# A minibinder against glycine cleavage system H protein

The surface this binder covers on glycine cleavage system H protein from Uruburuella suis has three parts: an exposed strand edge with aromatic side chains nearby, a helical stretch dotted with glycines, and a loop carrying two serines. The binder, 67 residues long, meets them with a short strand and its first two helices.

Target sequence: MSASELYIGEDTDRQFVVVDLSKAATWELFERIRDGMAAIVPEYIPQFEGEYAGGVMSISGLQAEAFVQVSQIIMQACSAAVLQPFNADLKTALEADLRFKNAAV

Starting binder: RKITVDEQFEKIAEALLKYAKEEKPSEEDADMILEGFREQLKRYLPPEKEKEMYEDFKKKFEEILSQ

Predicted structure:
Amino acid sequence: MSASELYIGEDTDRQFVVVDLSKAATWELFERIRDGMAAIVPEYIPQFEGEYAGGVMSISGLQAEAFVQVSQIIMQACSAAVLQPFNADLKTALEADLRFKNAAV
Amino acid sequence: RKITVDEQFEKIAEALLKYAKEEKPSEEDADMILEGFREQLKRYLPPEKEKEMYEDFKKKFEEILSQ
Repeated sequence: MSASELYIGEDTDRQFVVVDLSKAATWELFERIRDGMAAIVPEYIPQFEGEYAGGVMSISGLQAEAFVQVSQIIMQACSAAVLQPFNADLKTALEADLRFKNAAV
Repeated sequence: RKITVDEQFEKIAEALLKYAKEEKPSEEDADMILEGFREQLKRYLPPEKEKEMYEDFKKKFEEILSQ
């Protein structure tokens, strides 16, 4: 079990976006997202953990409201040194997602 | 980088089947996983394709868990 990517979802061009990470960055992000989900969408946690155990970290299943809140967690997590190299790619991918754009309306 | 919706769900299904095989989730967690997987498919795929992928996944998932 060793995920090294974050699967985001469909962007405004209807293409499915994946952000490449390191294994260390992936673990850091997994813990922060899972901990945040407890207050946002706890019913998603078993799926999130099961997918991660099988090698996939994905937030494509989040509804728009939860996605926006989780996106804020991800962007804030980029203050951590292990995540800093991926900050620009993560921000670009999250802001391009249809769920993010729809919430901004 | 970018992938197709089909590639995404093939990867997710493969991961969940591996999880079921190696970790043996509880019946409660397994039920939540089935429901969540179908909800994702409904969001991104037309109804005919969603049903086809879900039925195939469910059969494989439950076979693994029945061991």

Every structure and every effect on binding described here is predicted by computation, not measured. Each candidate carries substitutions in the binder and is compared with the working design, the best one found up to that point.

## Facing the target's helical stretch

Q: What happens with G36→S, in the binder's second helix?

A: It is predicted to be tolerated. Glycine only grazes the target's Q47, whereas serine rests against it, but the binder's Q40 loses a hydrogen bond to the target's E51. The two effects may cancel, and the working design stays as it is.

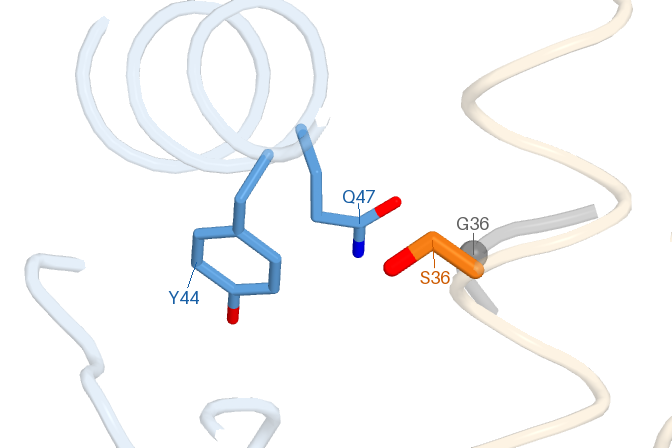
G36→S near the target's Y44 and Q47, with the old side chain gray, the new one orange and target residues blue. Here and below, any dashes link polar atoms that lie close in one sampled model; a bond that most other predictions lack is treated as absent in the text.

Q: How does L16→I fare in the first helix?

A: Predicted affinity is about the same. Leucine lies against the target's G50 and E51, while isoleucine, which branches closer to the backbone, keeps only E51. The binder's Q8 also gives up a hydrogen bond to the target's S58. Leucine is retained.

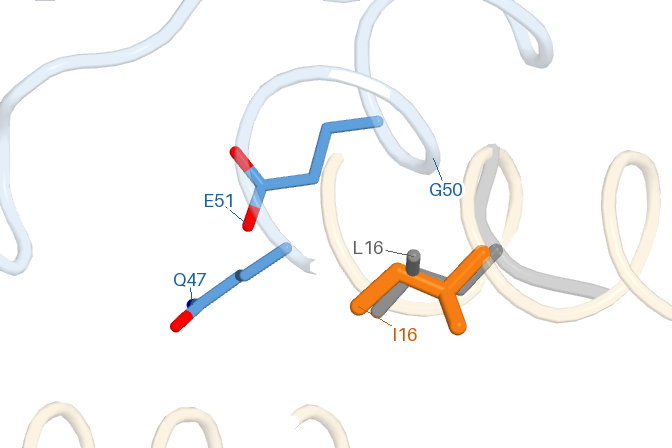
L16→I beside the target's Q47, G50 and E51.

## Across both helices and the strand

Q: What follows from A15→L and K18→R in the first helix, with Y44→K in the second?

A: A large predicted loss, with no reliable placement of the binder. In the working design, A15 sits against the target's G54 and V56, and K18 against G54. The binder's Y44 covers the target's E10, F16 and S60 and hydrogen-bonds to the S60 backbone. Crowding at 15 or losing the ring at 44 could explain the result, but the substitutions cannot be separated.

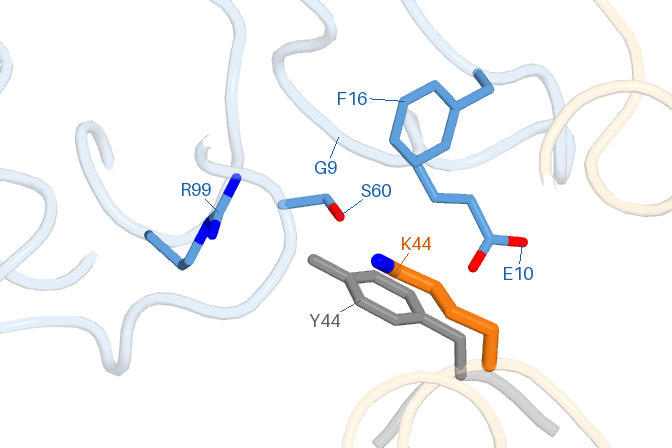
Y44→K among the target's G9, E10, F16, S60 and R99.

Q: And K11→R in the first helix, paired with R43→G in the second?

A: The pair is predicted to be tolerated and is not adopted. Lysine at 11 hardly reaches the target's Y7, whereas arginine leans on it and forms a hydrogen bond. Glycine at 43 gives up a hydrogen bond to the target's L62 backbone and contact with Q63, but also removes a positive charge near the target's R99. Gains and losses plausibly balance.

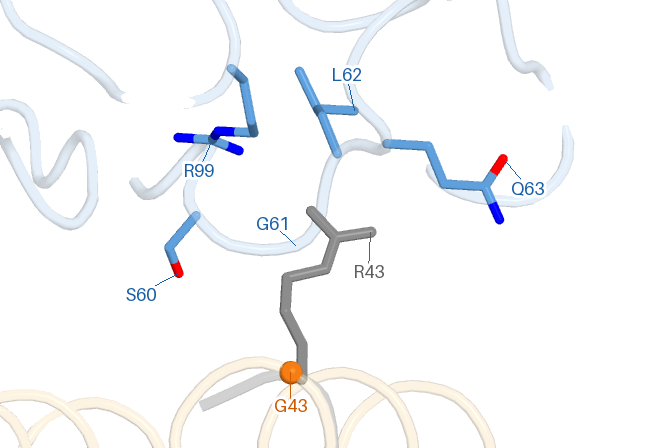
R43→G near the target's S60, G61, L62, Q63 and R99.

Q: What does R1→V do at the tip of the binder's strand?

A: The modelled interface is essentially unchanged, so arginine stays. Valine forfeits salt bridges to the target's E5 and D20 and packing against V18, yet keeps the backbone hydrogen bond to V18. Exposed salt bridges compete with water, which may be why these seem worth so little.

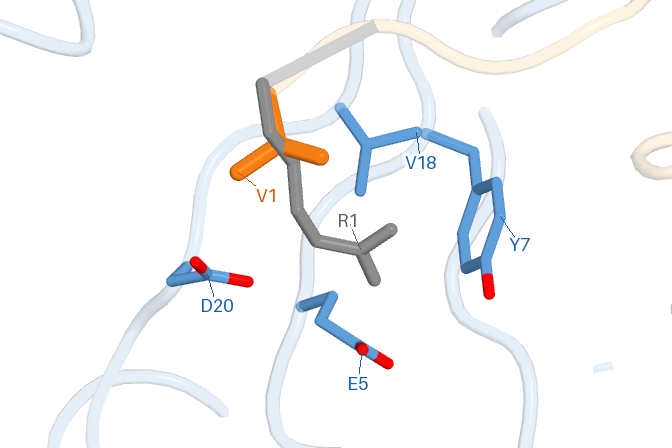
R1→V beside the target's E5, Y7, V18 and D20.

## Over the target's glycines and serine loop

Q: How do L16→F and I33→L, one in each helix, fare together?

A: They are predicted to destabilize the complex. Phenylalanine keeps leucine's contacts with the target's G50 and E51, and position 33 still only brushes P46 and Q47. Farther away, the binder's Q8 loses its hydrogen bond to the target's S60, and the binder's M32 leaves the target's E43. The helices may have shifted, though either substitution could be responsible.

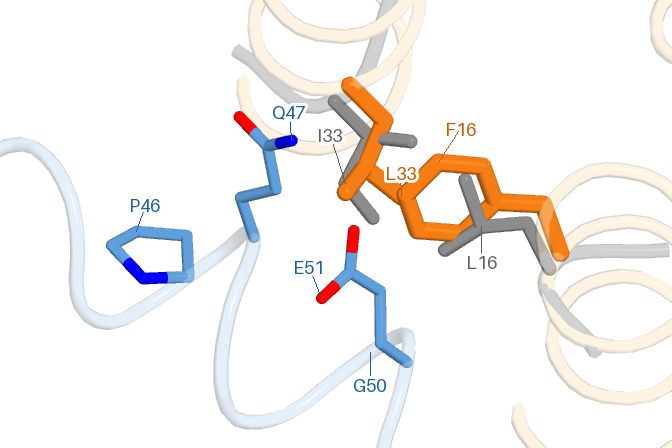
L16→F and I33→L facing the target's P46, Q47, G50 and E51.

Q: What about A15→R alone, in the first helix?

A: Predicted affinity is lower, and the binding position becomes uncertain. Alanine's methyl group fits against the target's G54 and V56. Glycine lets a partner helix come very close, so there is probably little room for a long side chain, a reading that also fits the earlier candidate with leucine here.

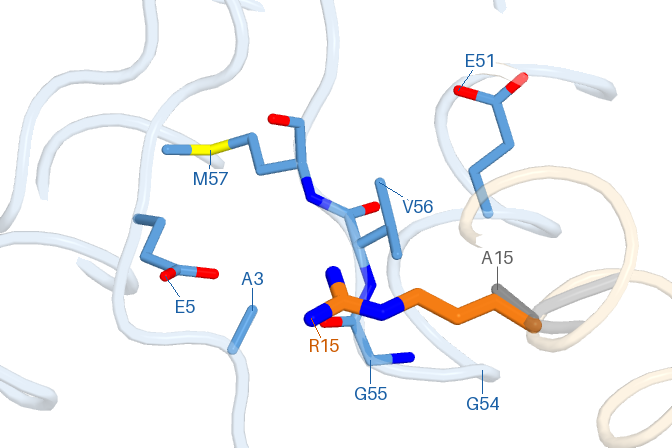
A15→R laid onto the earlier design's pose, near the target's E51, G54, G55 and V56.

Q: What comes of M32→N, G36→M and Y44→W, all in the second helix?

A: The modelled interface deteriorates. Methionine at 32 lies on the target's E43 and P46, but the shorter, polar asparagine scarcely reaches P46. Tryptophan keeps most of tyrosine's contacts, though it no longer packs against the target's S60, and the binder's Q40 loses its bond to the target's E51. New contacts, from the binder's M36 to the target's own Y44 and from the binder's I33 to the target's Q47, apparently do not compensate.

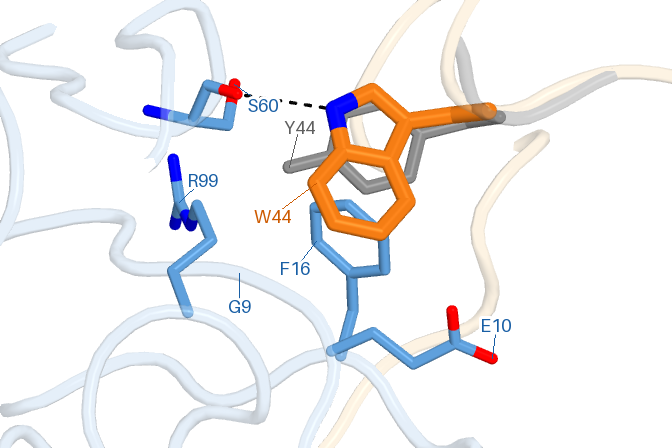
Y44→W among the target's G9, E10, F16, S60 and R99.

Q: Where does Y19→V, in the first helix, lead?

A: To a predicted loss. Tyrosine spans the target's G50 and A53, whereas valine reaches only A53, and the binder's K18 also parts from the target's G54. Small target residues leave a flat patch, which a broad ring probably covers better than a short branched chain.

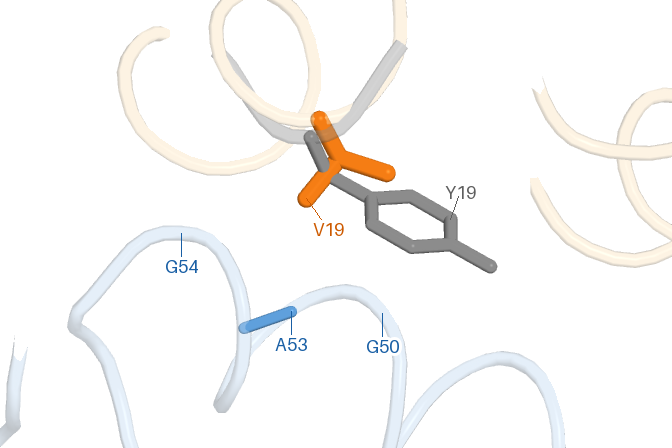
Y19→V over the target's G50, A53 and G54.

## The strand edge and the helix faces

Q: What is the effect of R1→M and I3→K in the strand, with Y19→I in the first helix?

A: The combination is predicted to be severely damaging, and no dependable complex emerges. The binder's I3 normally pairs its backbone with the target's F16 and nestles against Y7, F16 and V18, a hydrophobic setting likely to resist lysine's charge. The ring at 19 and the arginine at 1 also disappear, so no single cause is established.

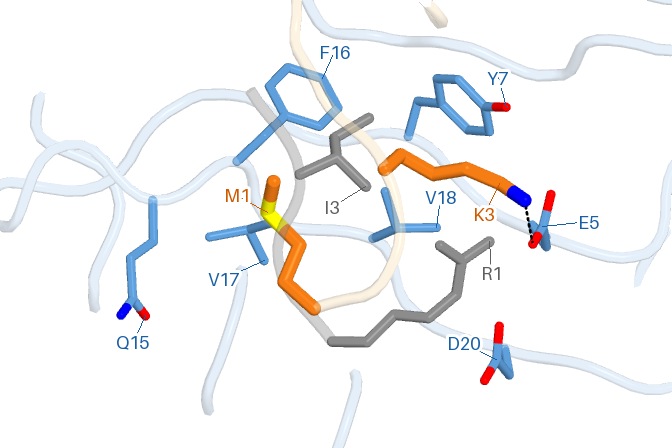
I3→K and R1→M along the target's E5, Y7, F16, V18 and D20.

Q: How does L16→F behave alongside R43→M?

A: Predicted affinity holds level, and the working design is kept. Phenylalanine now touches the target's Q47 as well as G50 and E51. Methionine trades arginine's contacts with the target's L62 and Q63 for G61 and puts no charge near R99. This casts suspicion on I33→L in the earlier pair, unless methionine is masking a cost of phenylalanine.

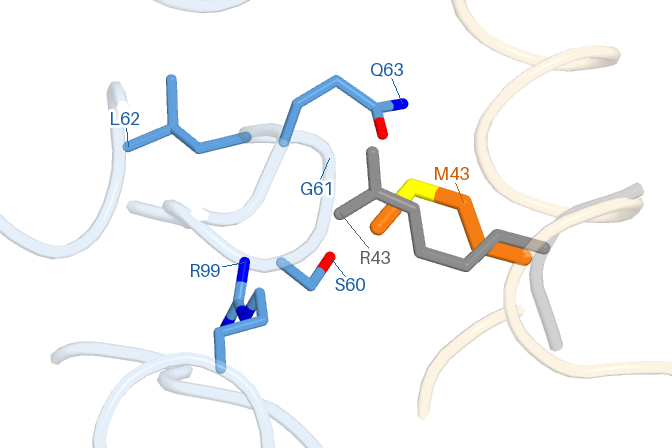
R43→M near the target's S60, G61, L62, Q63 and R99.

Q: What happens when R1→A, L16→V and I33→G come together?

A: The complex is predicted to be greatly destabilized, leaving no trustworthy arrangement to inspect. Valine has less reach than the leucine that covers the target's G50 and E51, and glycine at 33 could loosen the binder's second helix. Since valine at position 1 is tolerated, these two look likelier causes than alanine, though neither is tested alone.

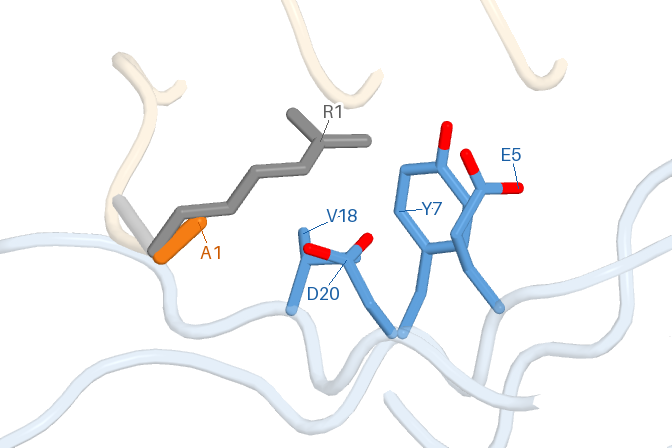
R1→A beside the target's E5, Y7, V18 and D20.

## Between the aromatic patch and the helical stretch

Q: What does Q8→A do in the first helix?

A: It is predicted to be advantageous, and this candidate becomes the working design. Alanine still touches the target's Y7 and F16 but lacks glutamine's hydrogen bonds to S58 and S60. The binder's K11 and I12 now settle against the target's Y7, and I12 also reaches S58. Meanwhile the binder's I3 leaves the target's Y7, and its Q40 and R43 lose bonds to the target's E51 and L62. A small, helix-favoring residue may let the helix seat well enough to outweigh those losses.

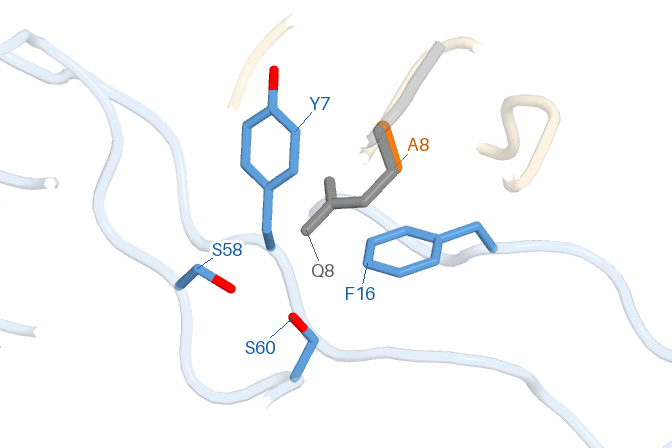
Q8→A among the target's Y7, F16, S58 and S60.

Q: How about Y19→D, farther along that helix?

A: Predicted affinity is much lower, and the binder finds no convincing position. Aspartate removes the ring covering the target's G50 and A53 and brings a negative charge toward its E49 and E51. Along with the valine result, this suggests that the patch needs broad, uncharged cover.

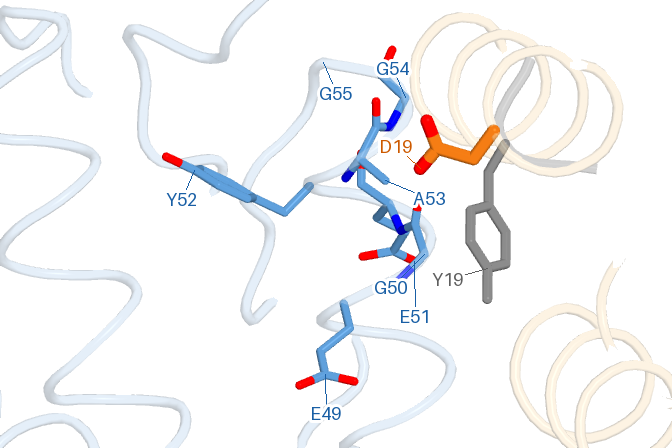
Y19→D laid onto the earlier design's pose, near the target's E49, G50, E51, A53 and G54.

Q: What follows from Q40→N in the second helix?

A: The modelled interface improves, and the substitution is carried forward. Glutamine hydrogen-bonds to the target's Q47 and S60. Asparagine, one carbon shorter, keeps the S60 bond and the packing on S60 and G61, and exchanges the Q47 bond for one to the G61 backbone. The shorter amide may suit this loop better, even though the binder's F9 leaves the target's F16 and its I12 leaves the target's Y7 and S58.

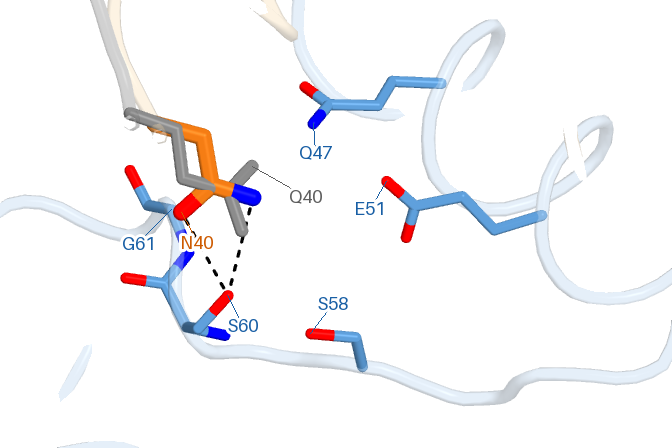
Q40→N near the target's Q47, E51, S58, S60 and G61.

Q: How do F9→M and I12→E in the first helix fare with G36→S in the second?

A: Together they give a predicted gain, and all three enter the working design. Methionine reaches the target's F16, which phenylalanine no longer touches steadily. Isoleucine at 12 meets only the target's E51, whereas glutamate also packs against Y7 and S58 and hydrogen-bonds to S58 and S60, despite sharing E51's charge. Serine hydrogen-bonds to the target's Q47, as does the backbone of the binder's F37, while the binder's N40 loses some of its hold on the loop. The richer polar network plausibly helps, but no one substitution can be credited.

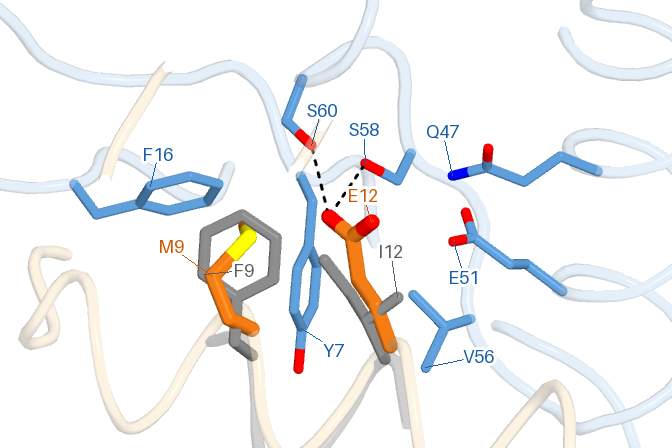
I12→E and F9→M among the target's Y7, F16, E51, S58 and S60.

Q: What does L16→Y do in this setting?

A: It is predicted to be very damaging. Tyrosine retains leucine's contacts with the target's Q47, G50 and E51 and even adds a hydrogen bond to E51. However, the binder's E12 leaves the target's S58, and its D29 and I33 leave the target's P46. Phenylalanine can be tolerated in an earlier design, so bulk alone is a weak explanation. Accommodating the hydroxyl may displace the neighbors, though the contacts do not fully account for so large a loss.

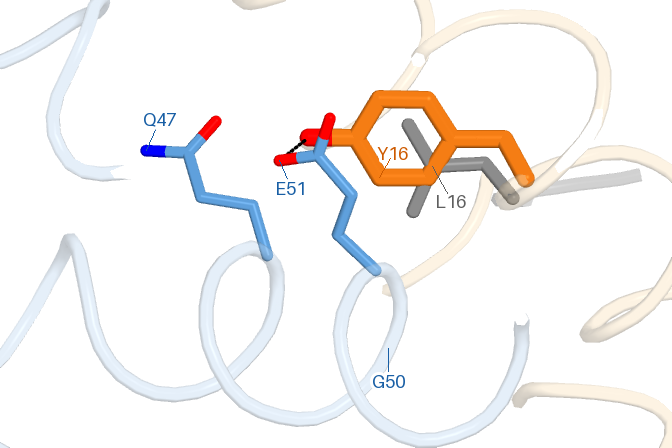
L16→Y beside the target's Q47, G50 and E51.

## The tip of the strand

Q: What comes of R1→E, together with K59→E in the third helix?

A: The pair is predicted to stabilize the complex, and both are carried forward. Glutamate at 1 keeps the backbone bond to the target's V18 but replaces salt bridges with like charges near E5 and D20. Position 59 makes no lasting contact with the target before or after. The contacts do not explain this gain.

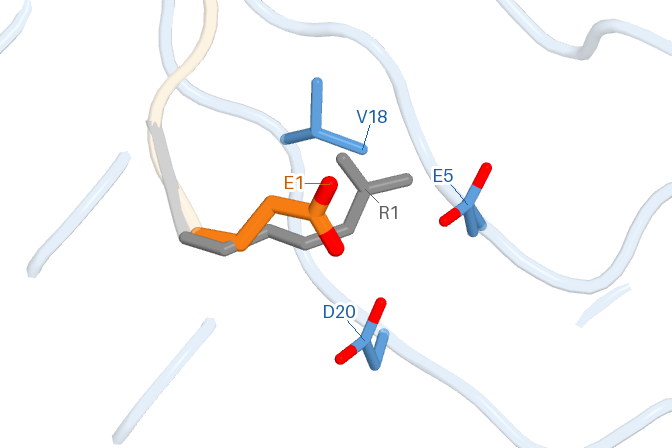
R1→E beside the target's E5, V18 and D20.

Q: And E1→D at the same position?

A: It is predicted to be tolerated, and glutamate stays. Aspartate keeps the backbone bond to the target's V18 and remains near D20, though no longer close to E5. Once again the side chain here seems to matter little.

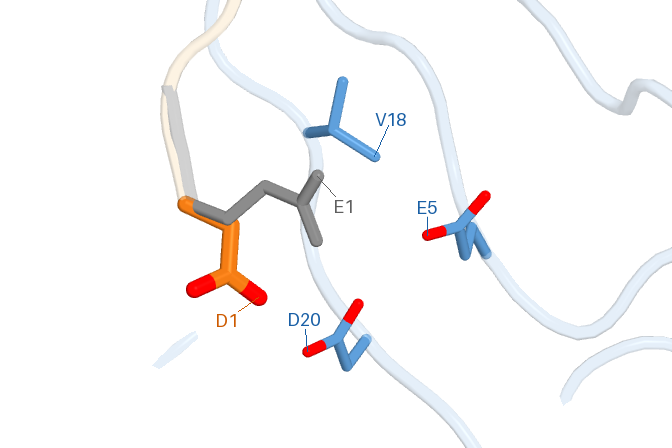
E1→D beside the target's E5, V18 and D20.

## What this target wants from a binder

The best design overall carries R1→E, Q8→A, F9→M, I12→E, G36→S, Q40→N and K59→E. Its interface is modelled with confidence, and its predicted affinity is much higher than that of the starting binder.

Final binder: EKITVDEAMEKEAEALLKYAKEEKPSEEDADMILESFRENLKRYLPPEKEKEMYEDFKEKFEEILSQ

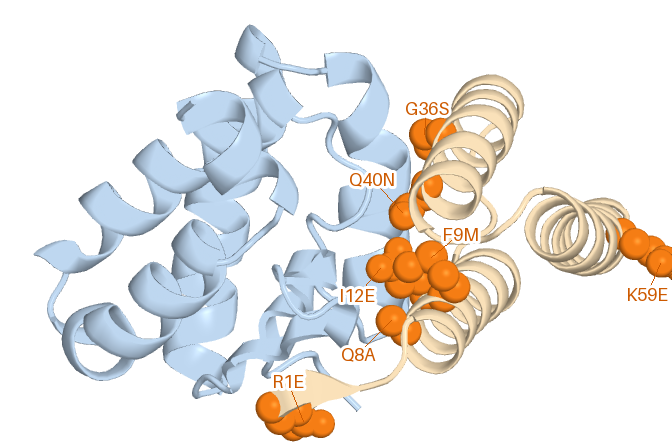
The whole final complex, with the target pale blue, the binder pale orange and side chains that differ from the start as orange spheres.

At the strand edge, the predictions favor backbone pairing from binder positions 1 and 3 to the target's V18 and F16. Around the target's Y7 and F16, the best design supplies hydrophobic cover from I3, V5, A8, M9 and Y44, of which only the alanine is shown to be favorable on its own. The side chains at binder positions 1 and 43 appear flexible in what they accept.

Toward the target's serine loop and Q47, the predictions favor well-placed polar groups: asparagine at binder position 40 and, as part of a combination, glutamate at 12 and serine at 36. Over the target's glycine-rich stretch, they favor a small residue at 15, a nonpolar one such as leucine at 16 and tyrosine's broad ring at 19. The binder's M32 and I33 cover the target's P46, and every candidate that alters either is a predicted loss, although always with other substitutions present.

The predictions argue against arginine at binder position 15, tyrosine at 16 and valine or aspartate at 19, and less certainly against lysine at 3 or 44. An extra hydrogen bond or salt bridge is no guarantee of a predicted gain here; how a side chain lets its neighbors sit appears to matter at least as much.